# Mutating a minibinder against a ribosomal-protein-alanine acetyltransferase

The target is the ribosomal-protein-alanine acetyltransferase of Thermogymnomonas acidicola.

Target sequence: MFTIYNPLQYTYVAVRPYRDSDFEAIVEIERLSFPVGAYSRRMLRHMLNEEGSRTLVYEDGRVLGYITAIPLDTVSFDVESIAVLPEAQGRGIGRQLLSAVEELMAQEGFTVSILEVREKNSGAIRFYQNMGYRIISFMPKYYREEFEGSRGAYRMLKFIGQER

Starting binder sequence: MDELEELKEKLASGLKNPGLRDQFEETYEALKEIAGDDPTNLKAARKVLRRVFPSFKEEEEEEEEEEEEEEEED

Predicted starting complex, target first:
């Protein structure tokens, strides 16, 4: 009689909304994931409290990753930040976080996901391309600080959500 | 479809920086390819294109002009 059991439910159960008690975990994830250019505690607090922002965490015993989406207009949102603890990478956590936030935002009527990624961060670029994002522009001086000799960023975009 | 192409002409004619024109062309072609023939996606692509190229976004901000900081401080 357990025919309603669905293994996919456990995957979604691991992703939940951010709450204030997660703040220190997010600070640590940021620090460990970005040796250069990590958001400061003040920047993280600001981002997490941004009006309209949606932050999800992946928790399995402890918080292993997070993602923050911020609306840009009535149809598009920005993936402001996503990070997974280095020791937890390679387990599909980033993919689950991104898929979950896309589903959340699509349910709220958004149809466009936009993000910026450092030019030299080839791993992140590949990750987004595998998730269906495409590069739409390059901004050579987007970031204030260099990463591997570049301040450049690609802007990437994905149309999400069927309006049905 | 015509709306995105009309926007392309307006934006391209207003851009005098060669690097910005190159960025515009790449962005336009990418958006057109990604949006395909889906009317919802084409409408959204038009909004994205206006947001990325601030000189045209200023049809409504012409009075204000480009002084506005990059709110796209991303």
């Amino acid at each position: 009689m357990f025919t309603i059991y669905n293994p996919l439910q456990y995957t979604y159960v691991a992703v939940r909304p951010y709450r204030d008690s997660d703040f220190e975990a997010i600070v640590e994830i940021e620090r460990l994931s970005f040796p250069v250019g990590a958001y400061s505690r003040r920047m993280l607090r600001h981002m997490l409290n941004e009006e309209g922002s949606r932050t999800l965490v992946y928790e399995d015993g402890r918080v292993l990753g997070y993602i923050t989406a911020i609306p840009l207009d009535t149809v598009s949102f920005d993936v402001e930040s996503i990070a997974v603890l280095p020791e937890a990478q390679g387990r599909g956590i980033g993919r689950q976080l991104l898929s979950a936030v896309e589903e959340l935002m699509a349910q709220e009527g958004f149809t466009v996901s936009i993000l910026e990624v450092r030019e030299k961060n080839s791993g992140a670029i590949r990750f987004y391309q595998n998730m269906g994002y495409r590069i739409i522009s390059f901004m050579p001086k987007y970031y204030r600080e260099e990463f591997e000799g570049s301040r450049g960023a690609y802007r990437m975009l994905k149309f999400i959500g069927q309006e049905r | 479809m015509d709306e995105l192409e009309e926007l392309k002409e307006k934006l391209a004619s207003g851009l005098k920086n060669p690097g910005l024109r190159d960025q515009f062309e790449e962005t336009y072609e990418a958006l057109k390819e990604i949006a395909g023939d889906d009317p919802t996606n084409l409408k959204a692509a038009r909004k994205v294109l206006r947001r990325v190229f601030p000189s045209f976004k200023e049809e409504e901000e012409e009075e204000e002009e480009e002084e506005e900081e990059e709110e796209e401080e991303d």

All structures and binding outcomes here are computed predictions, not measurements.

## 1. How does the binder fare with L31Y and V52I?

Result: The candidate ranks worse, so the starting sequence remains the working design. Binder L31 in helix 2 rests against target I136 and L157, and V52 in helix 3 against target R155. Tyrosine may be too bulky for its hydrophobic patch, but the candidate cannot be placed reliably and neither mutation can be singled out.

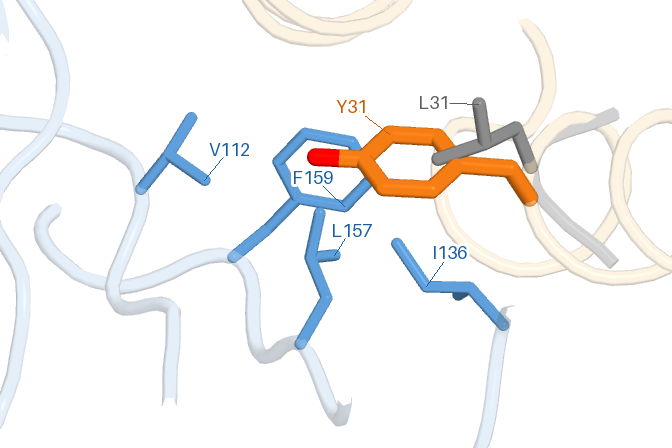
L31Y is overlaid on the earlier pose near target I136 and L157, with the old side chain gray, the new one orange and target residues blue. These views use one predicted model apiece and draw its polar contacts as dashes; the description keeps to bonds found in a majority of the models.

## 2. What does R51I do?

Result: The ranking is essentially unchanged, and the mutation is not kept. Binder R51 in helix 3 lies against target L72, hydrogen-bonds to its backbone and forms a salt bridge with target D73. Isoleucine retains only the packing, which suggests that arginine's polar contacts add little net benefit.

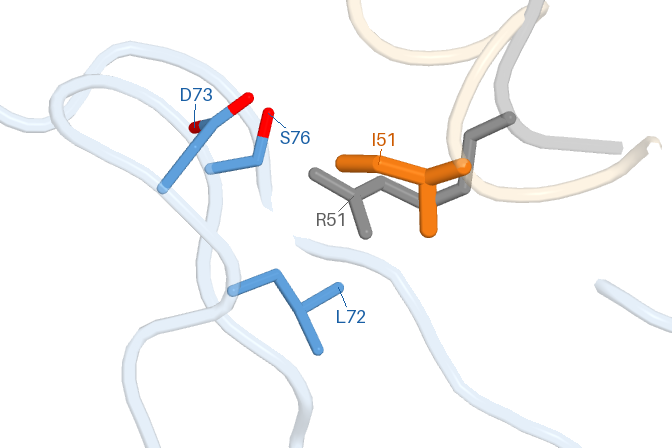
R51I is shown with target L72, D73 and S76.

## 3. What follows from A30D and R51W?

Result: A predicted loss follows, and both are dropped. Aspartate puts a charge where binder A30, in helix 2, meets the hydrophobic target I136. Tryptophan brings a rigid ring system to the site beside target L72 and D73. Either could be unfavorable, but the new contacts are too uncertain to tell.

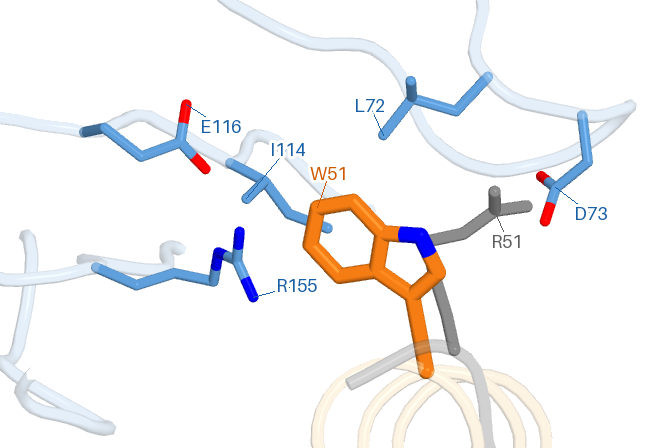
R51W is shown with target L72, D73, I114 and R155.

## 4. How do E33Q and R51E affect the binder?

Result: This candidate is expected to be a weaker binder and is set aside. The mutations remove the charges behind two salt bridges, from binder E33 in helix 2 to target R134 and from binder R51 to target D73. The new glutamate might also repel D73, though no dependable pose confirms this.

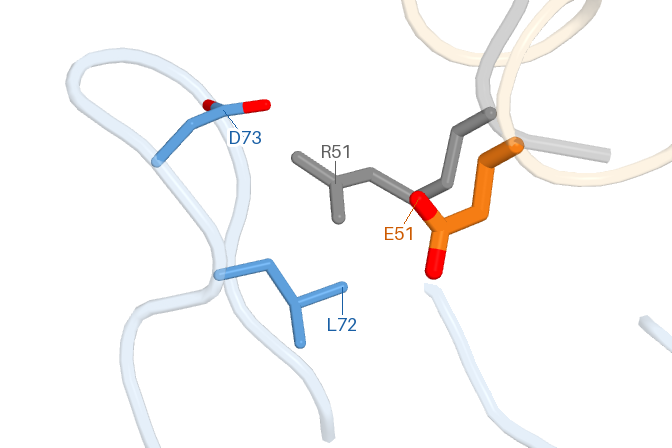
R51E is shown with target L72 and D73.

## 5. What comes of E33R, I34L and D74F?

Result: The candidate ranks about level with the working design, which stays. In helix 2, binder R33 loses the bridge to target R134, while L34 keeps target R134 and F159 but no longer reaches L157. Binder L31 also leaves target I136. Binder position 74, in a loop, makes no lasting contact before or after. The bridge appears dispensable.

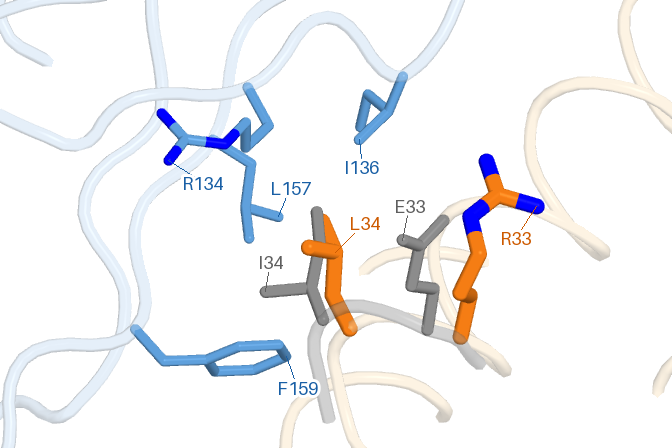
I34L and E33R are shown with target R134, I136, L157 and F159.

## 6. Where do A30Y and V48E leave the design?

Result: It ranks worse, and neither is kept. Binder V48 in helix 3 sits against target I114 and L157, where burying a glutamate would probably be costly. Tyrosine may also crowd the spot where binder A30 meets target I136. Without a trustworthy pose, both explanations remain inferences.

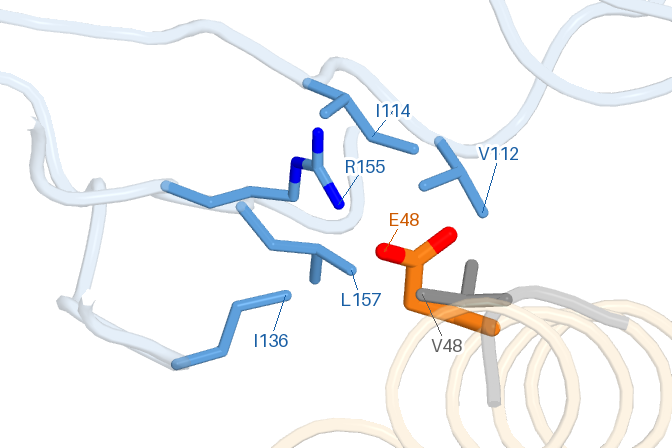
V48E is shown with target V112, I114 and L157.

## 7. What is the effect of E26P, A45E and V52M?

Result: The three give a predicted loss and are discarded. Binder E26 in helix 2 only grazes target I136, A45 in helix 3 brushes target F159, and V52 leans on target R155. Proline could disrupt helix 2, and glutamate may suit its aromatic neighbor poorly, but the candidate's placement is unresolved.

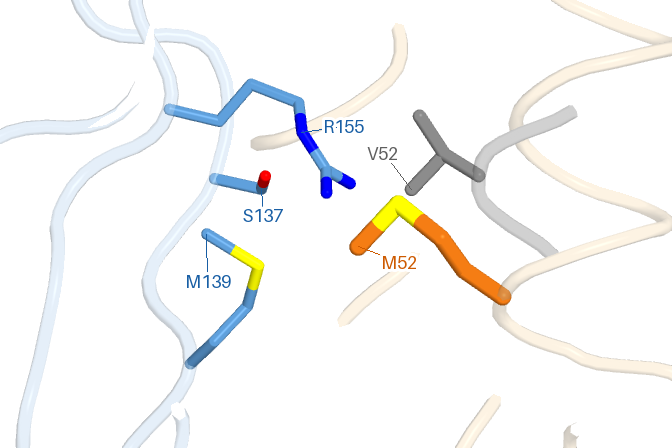
V52M is overlaid on the earlier pose near target S137, M139 and R155.

## 8. How does the binder respond to Q23I, E33R and R51I?

Result: It is expected to be a weaker binder, so the working design stands. E33R and R51I have each appeared in a candidate that ranked level. Q23I removes the helix 2 side chain that hydrogen-bonds to the backbone of target F138. That loss, or the combined loss of polar contacts, may be responsible, although no reliable pose emerges.

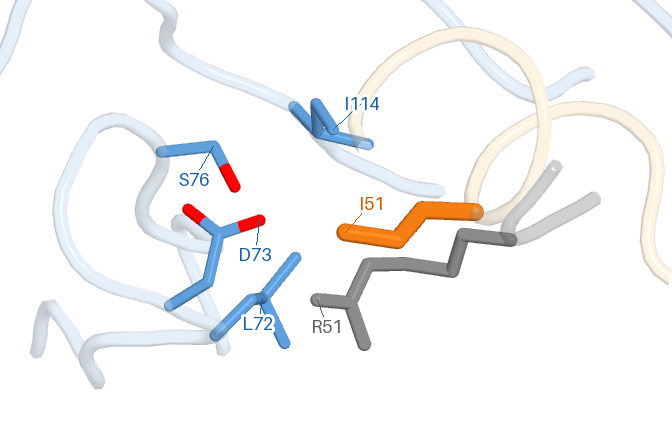
R51I is shown with target L72, D73, S76 and I114.

## 9. What happens with A35L?

Result: The candidate ranks worse, and alanine stays. Binder A35 in helix 2 touches the ring of target F159. Leucine is also hydrophobic but much larger, and with it the binder has no well-defined placement. The likely reason is a lack of room.

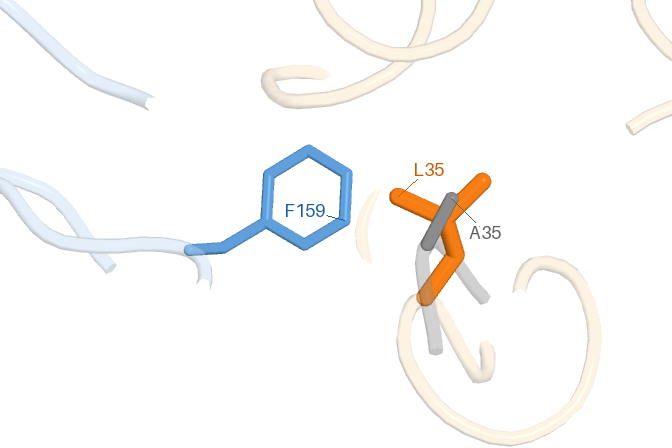
A35L is shown with target F159.

## 10. What does K47V do?

Result: It brings a predicted gain and enters the working design. Binder K47 in helix 3 only skims target T74 and V75, whereas valine settles against target D73 and V75. Neighboring binder V48 also gains contact with target V112. A compact hydrophobic side chain seems to fit this target loop better than a long, charged one.

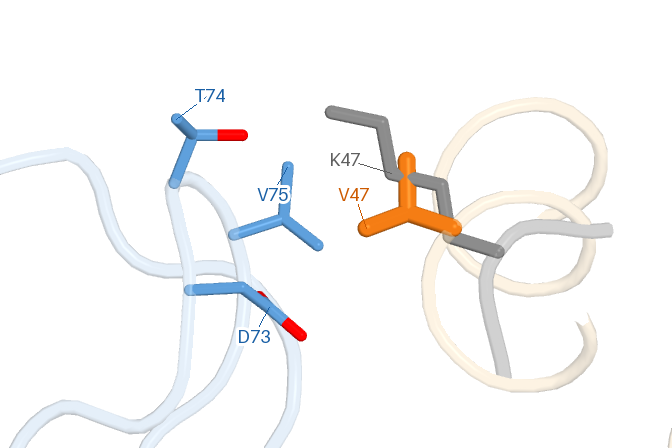
K47V is shown with target D73, T74 and V75.

## 11. How does the binder fare with L31I and N41R?

Result: It ranks far better, and both mutations are carried forward. Binder I31 keeps target I136 but gives up L157, while R41 in helix 3 lies against target F159, as asparagine did. Binder T27 now reaches target S137, and contacts from binder I34 to target L157 and from binder R51 to the target L72 backbone are firmed up, though R51 packs less against target D73.

Arginine's flat guanidinium group may cover the aromatic ring better, or isoleucine may seat helix 2 differently. Their contributions cannot be separated.

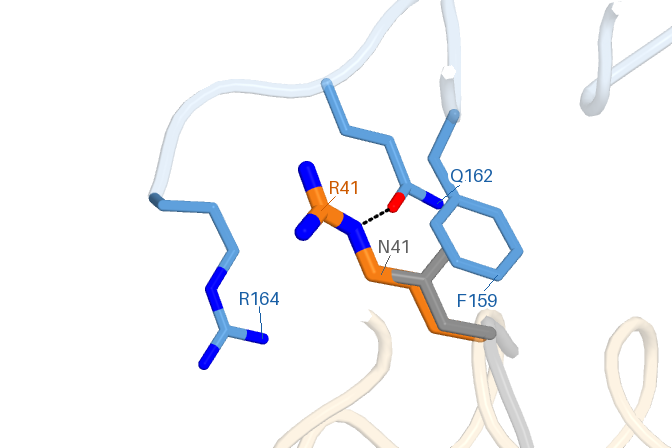
N41R is shown with target F159, Q162 and R164.

## 12. What follows from I31L and R51F?

Result: The predicted loss is large, and both are rejected. Leucine returns to the position beside target I136, while phenylalanine cannot make arginine's polar contacts with target L72 and D73. Since R51I lost those contacts at little cost, ring bulk or the reversal at binder position 31 seems a likelier cause. The pose is too uncertain to decide.

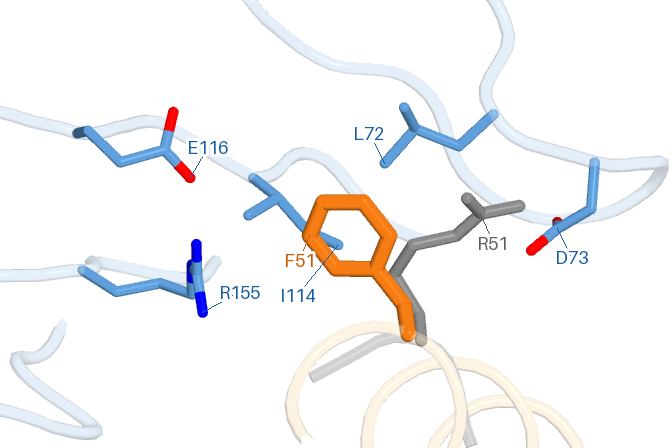
R51F is shown with target L72, D73, I114 and R155.

## 13. What comes of T27L and R41Y?

Result: The candidate is expected to be a much weaker binder and is dropped. In helix 2, binder L27 still touches target I136 but loses threonine's hydrogen bond to that backbone and its contact with target S137. Binder Y41 keeps target F159, adds T111 and hydrogen-bonds to the I160 backbone. Elsewhere, binder A44 gains target V75 and binder V52 loses target R155. The additions apparently fail to offset the losses.

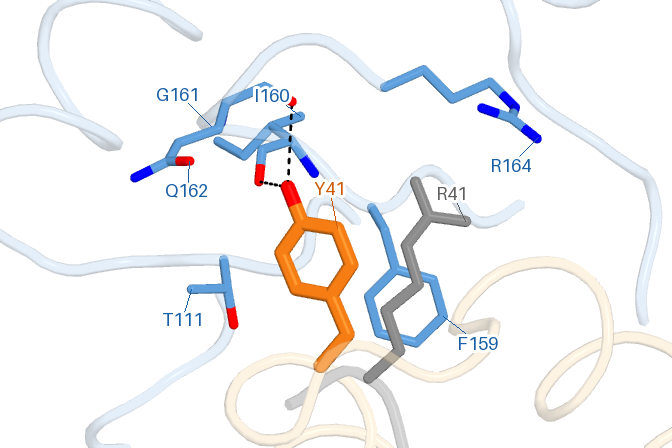
R41Y is shown with target T111, F159 and I160.

## 14. How do E33M and R41I affect the binder?

Result: It ranks far worse, leaving the working design unchanged. Binder M33 loses the bridge to target R134, while I41 still meets target F159. The pose shifts, breaking the hydrogen bond from binder S55 to target R155 and the salt bridge from binder E66 to target K141. Candidate 5 tolerated losing the R134 bridge, so suspicion falls on R41I, though it is not tested alone.

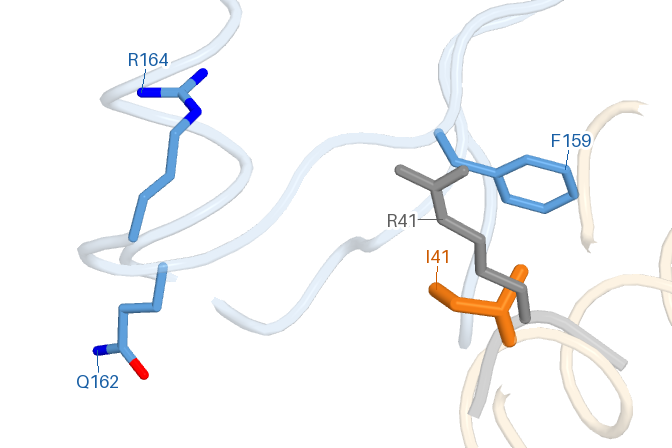
R41I is shown with target F159, Q162 and R164.

## 15. What is the effect of E33A, T40A and R51T?

Result: Together they give a predicted gain, and all join the working design. Binder A33 trades the salt bridge for a glancing contact with target R134, and binder position 40 in helix 3 has no persistent contact either way. Binder T51 stays against target L72 and hydrogen-bonds to D73. Binder A44 gains target V75, while binder V48 loses target L157.

Threonine's methyl and hydroxyl groups plausibly suit the adjoining leucine and aspartate, but the credit belongs to the whole set.

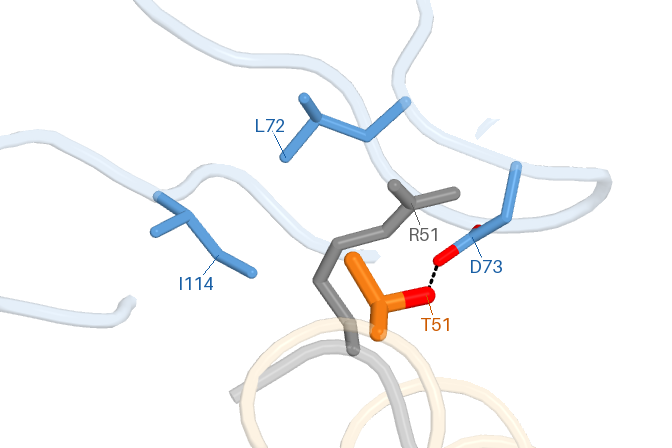
R51T is shown with target L72, D73 and I114.

## 16. What happens with V52L?

Result: A weaker binder is expected, so valine stays. Leucine still contacts target R155, and binder E26 and I31 gain target S137 and L157, respectively. However, binder T27 loses its hydrogen bond to target I136 and its contact with S137, and binder S55 loses its bond to target R155. The larger side chain may nudge the helices out of hydrogen-bonding position.

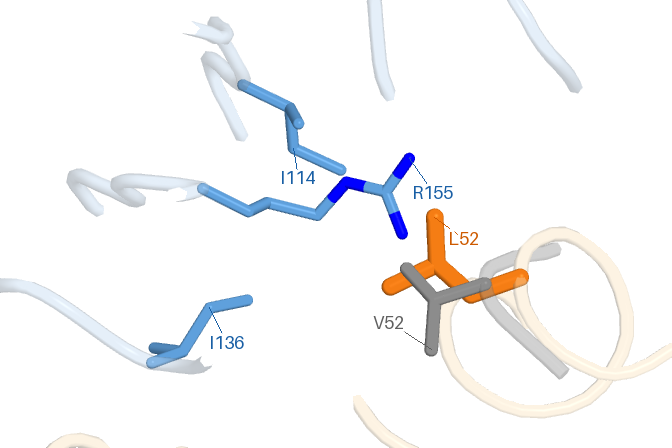
V52L is shown with target I114, I136 and R155.

## 17. What does S55E do?

Result: The candidate ranks worse and is not kept. Binder S55 in helix 3 hydrogen-bonds to target R155, while glutamate finds no lasting partner despite its complementary charge. Binder T51 adds packing with target D73, and the binder V52 backbone bonds to target R155, but the salt bridges from binder E62 and E66 to target R151 and K141 disappear. Serine may help align this stretch of helix.

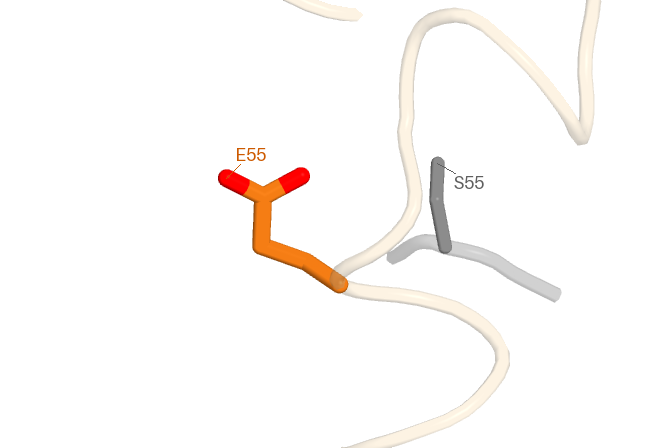
S55E is shown with the old binder overlaid on the new pose and no target residue near enough to draw.

## The resulting design

The best design is candidate 15, carrying L31I, E33A, T40A, N41R, K47V and R51T. It ranks far better than the start, and its interface is predicted with confidence.

Final binder sequence: MDELEELKEKLASGLKNPGLRDQFEETYEAIKAIAGDDPARLKAARVVLRTVFPSFKEEEEEEEEEEEEEEEED

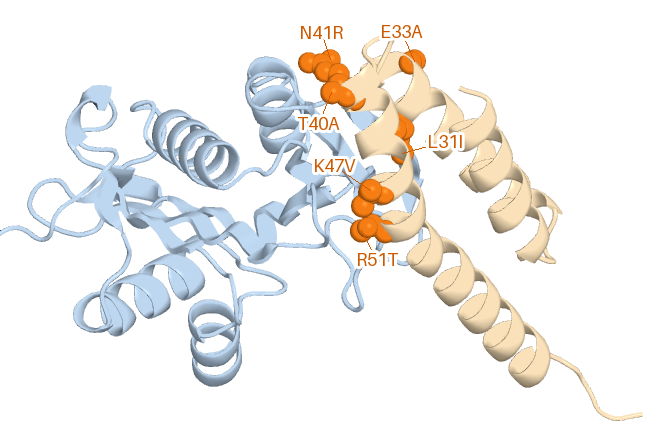
The whole complex is shown with the target pale blue, the binder pale orange and side chains that differ from the start as orange spheres.

## What does this target want from a binder?

Along binder helix 2, the predictions favor compact, mostly hydrophobic side chains against the target's strands. T27 bonds to the backbone of target I136, A30 and I31 cover its side chain, and I34 spans target R134, L157 and F159. Target F159 also meets the small binder A35 and, from helix 3, R41, which in the final model forms a salt bridge with target E163.

Further along helix 3, they favor short side chains: A44, V47 and T51 against the target loop from L72 to V75, V48 against target V112, and V52 and S55 beside target R155. Binder E62 and E66 pair with target R151 and K141, whereas salt bridges from binder positions 33 and 51 appear optional.

The clearest changes to avoid are leucine at binder position 35 or 52 and glutamate at 55, each a predicted loss on its own. With less certainty, because the mutations came in groups, the predictions also disfavor aromatic rings at 30, 31 or 51, acidic side chains facing hydrophobic patches, proline in helix 2, and replacing T27 or R41.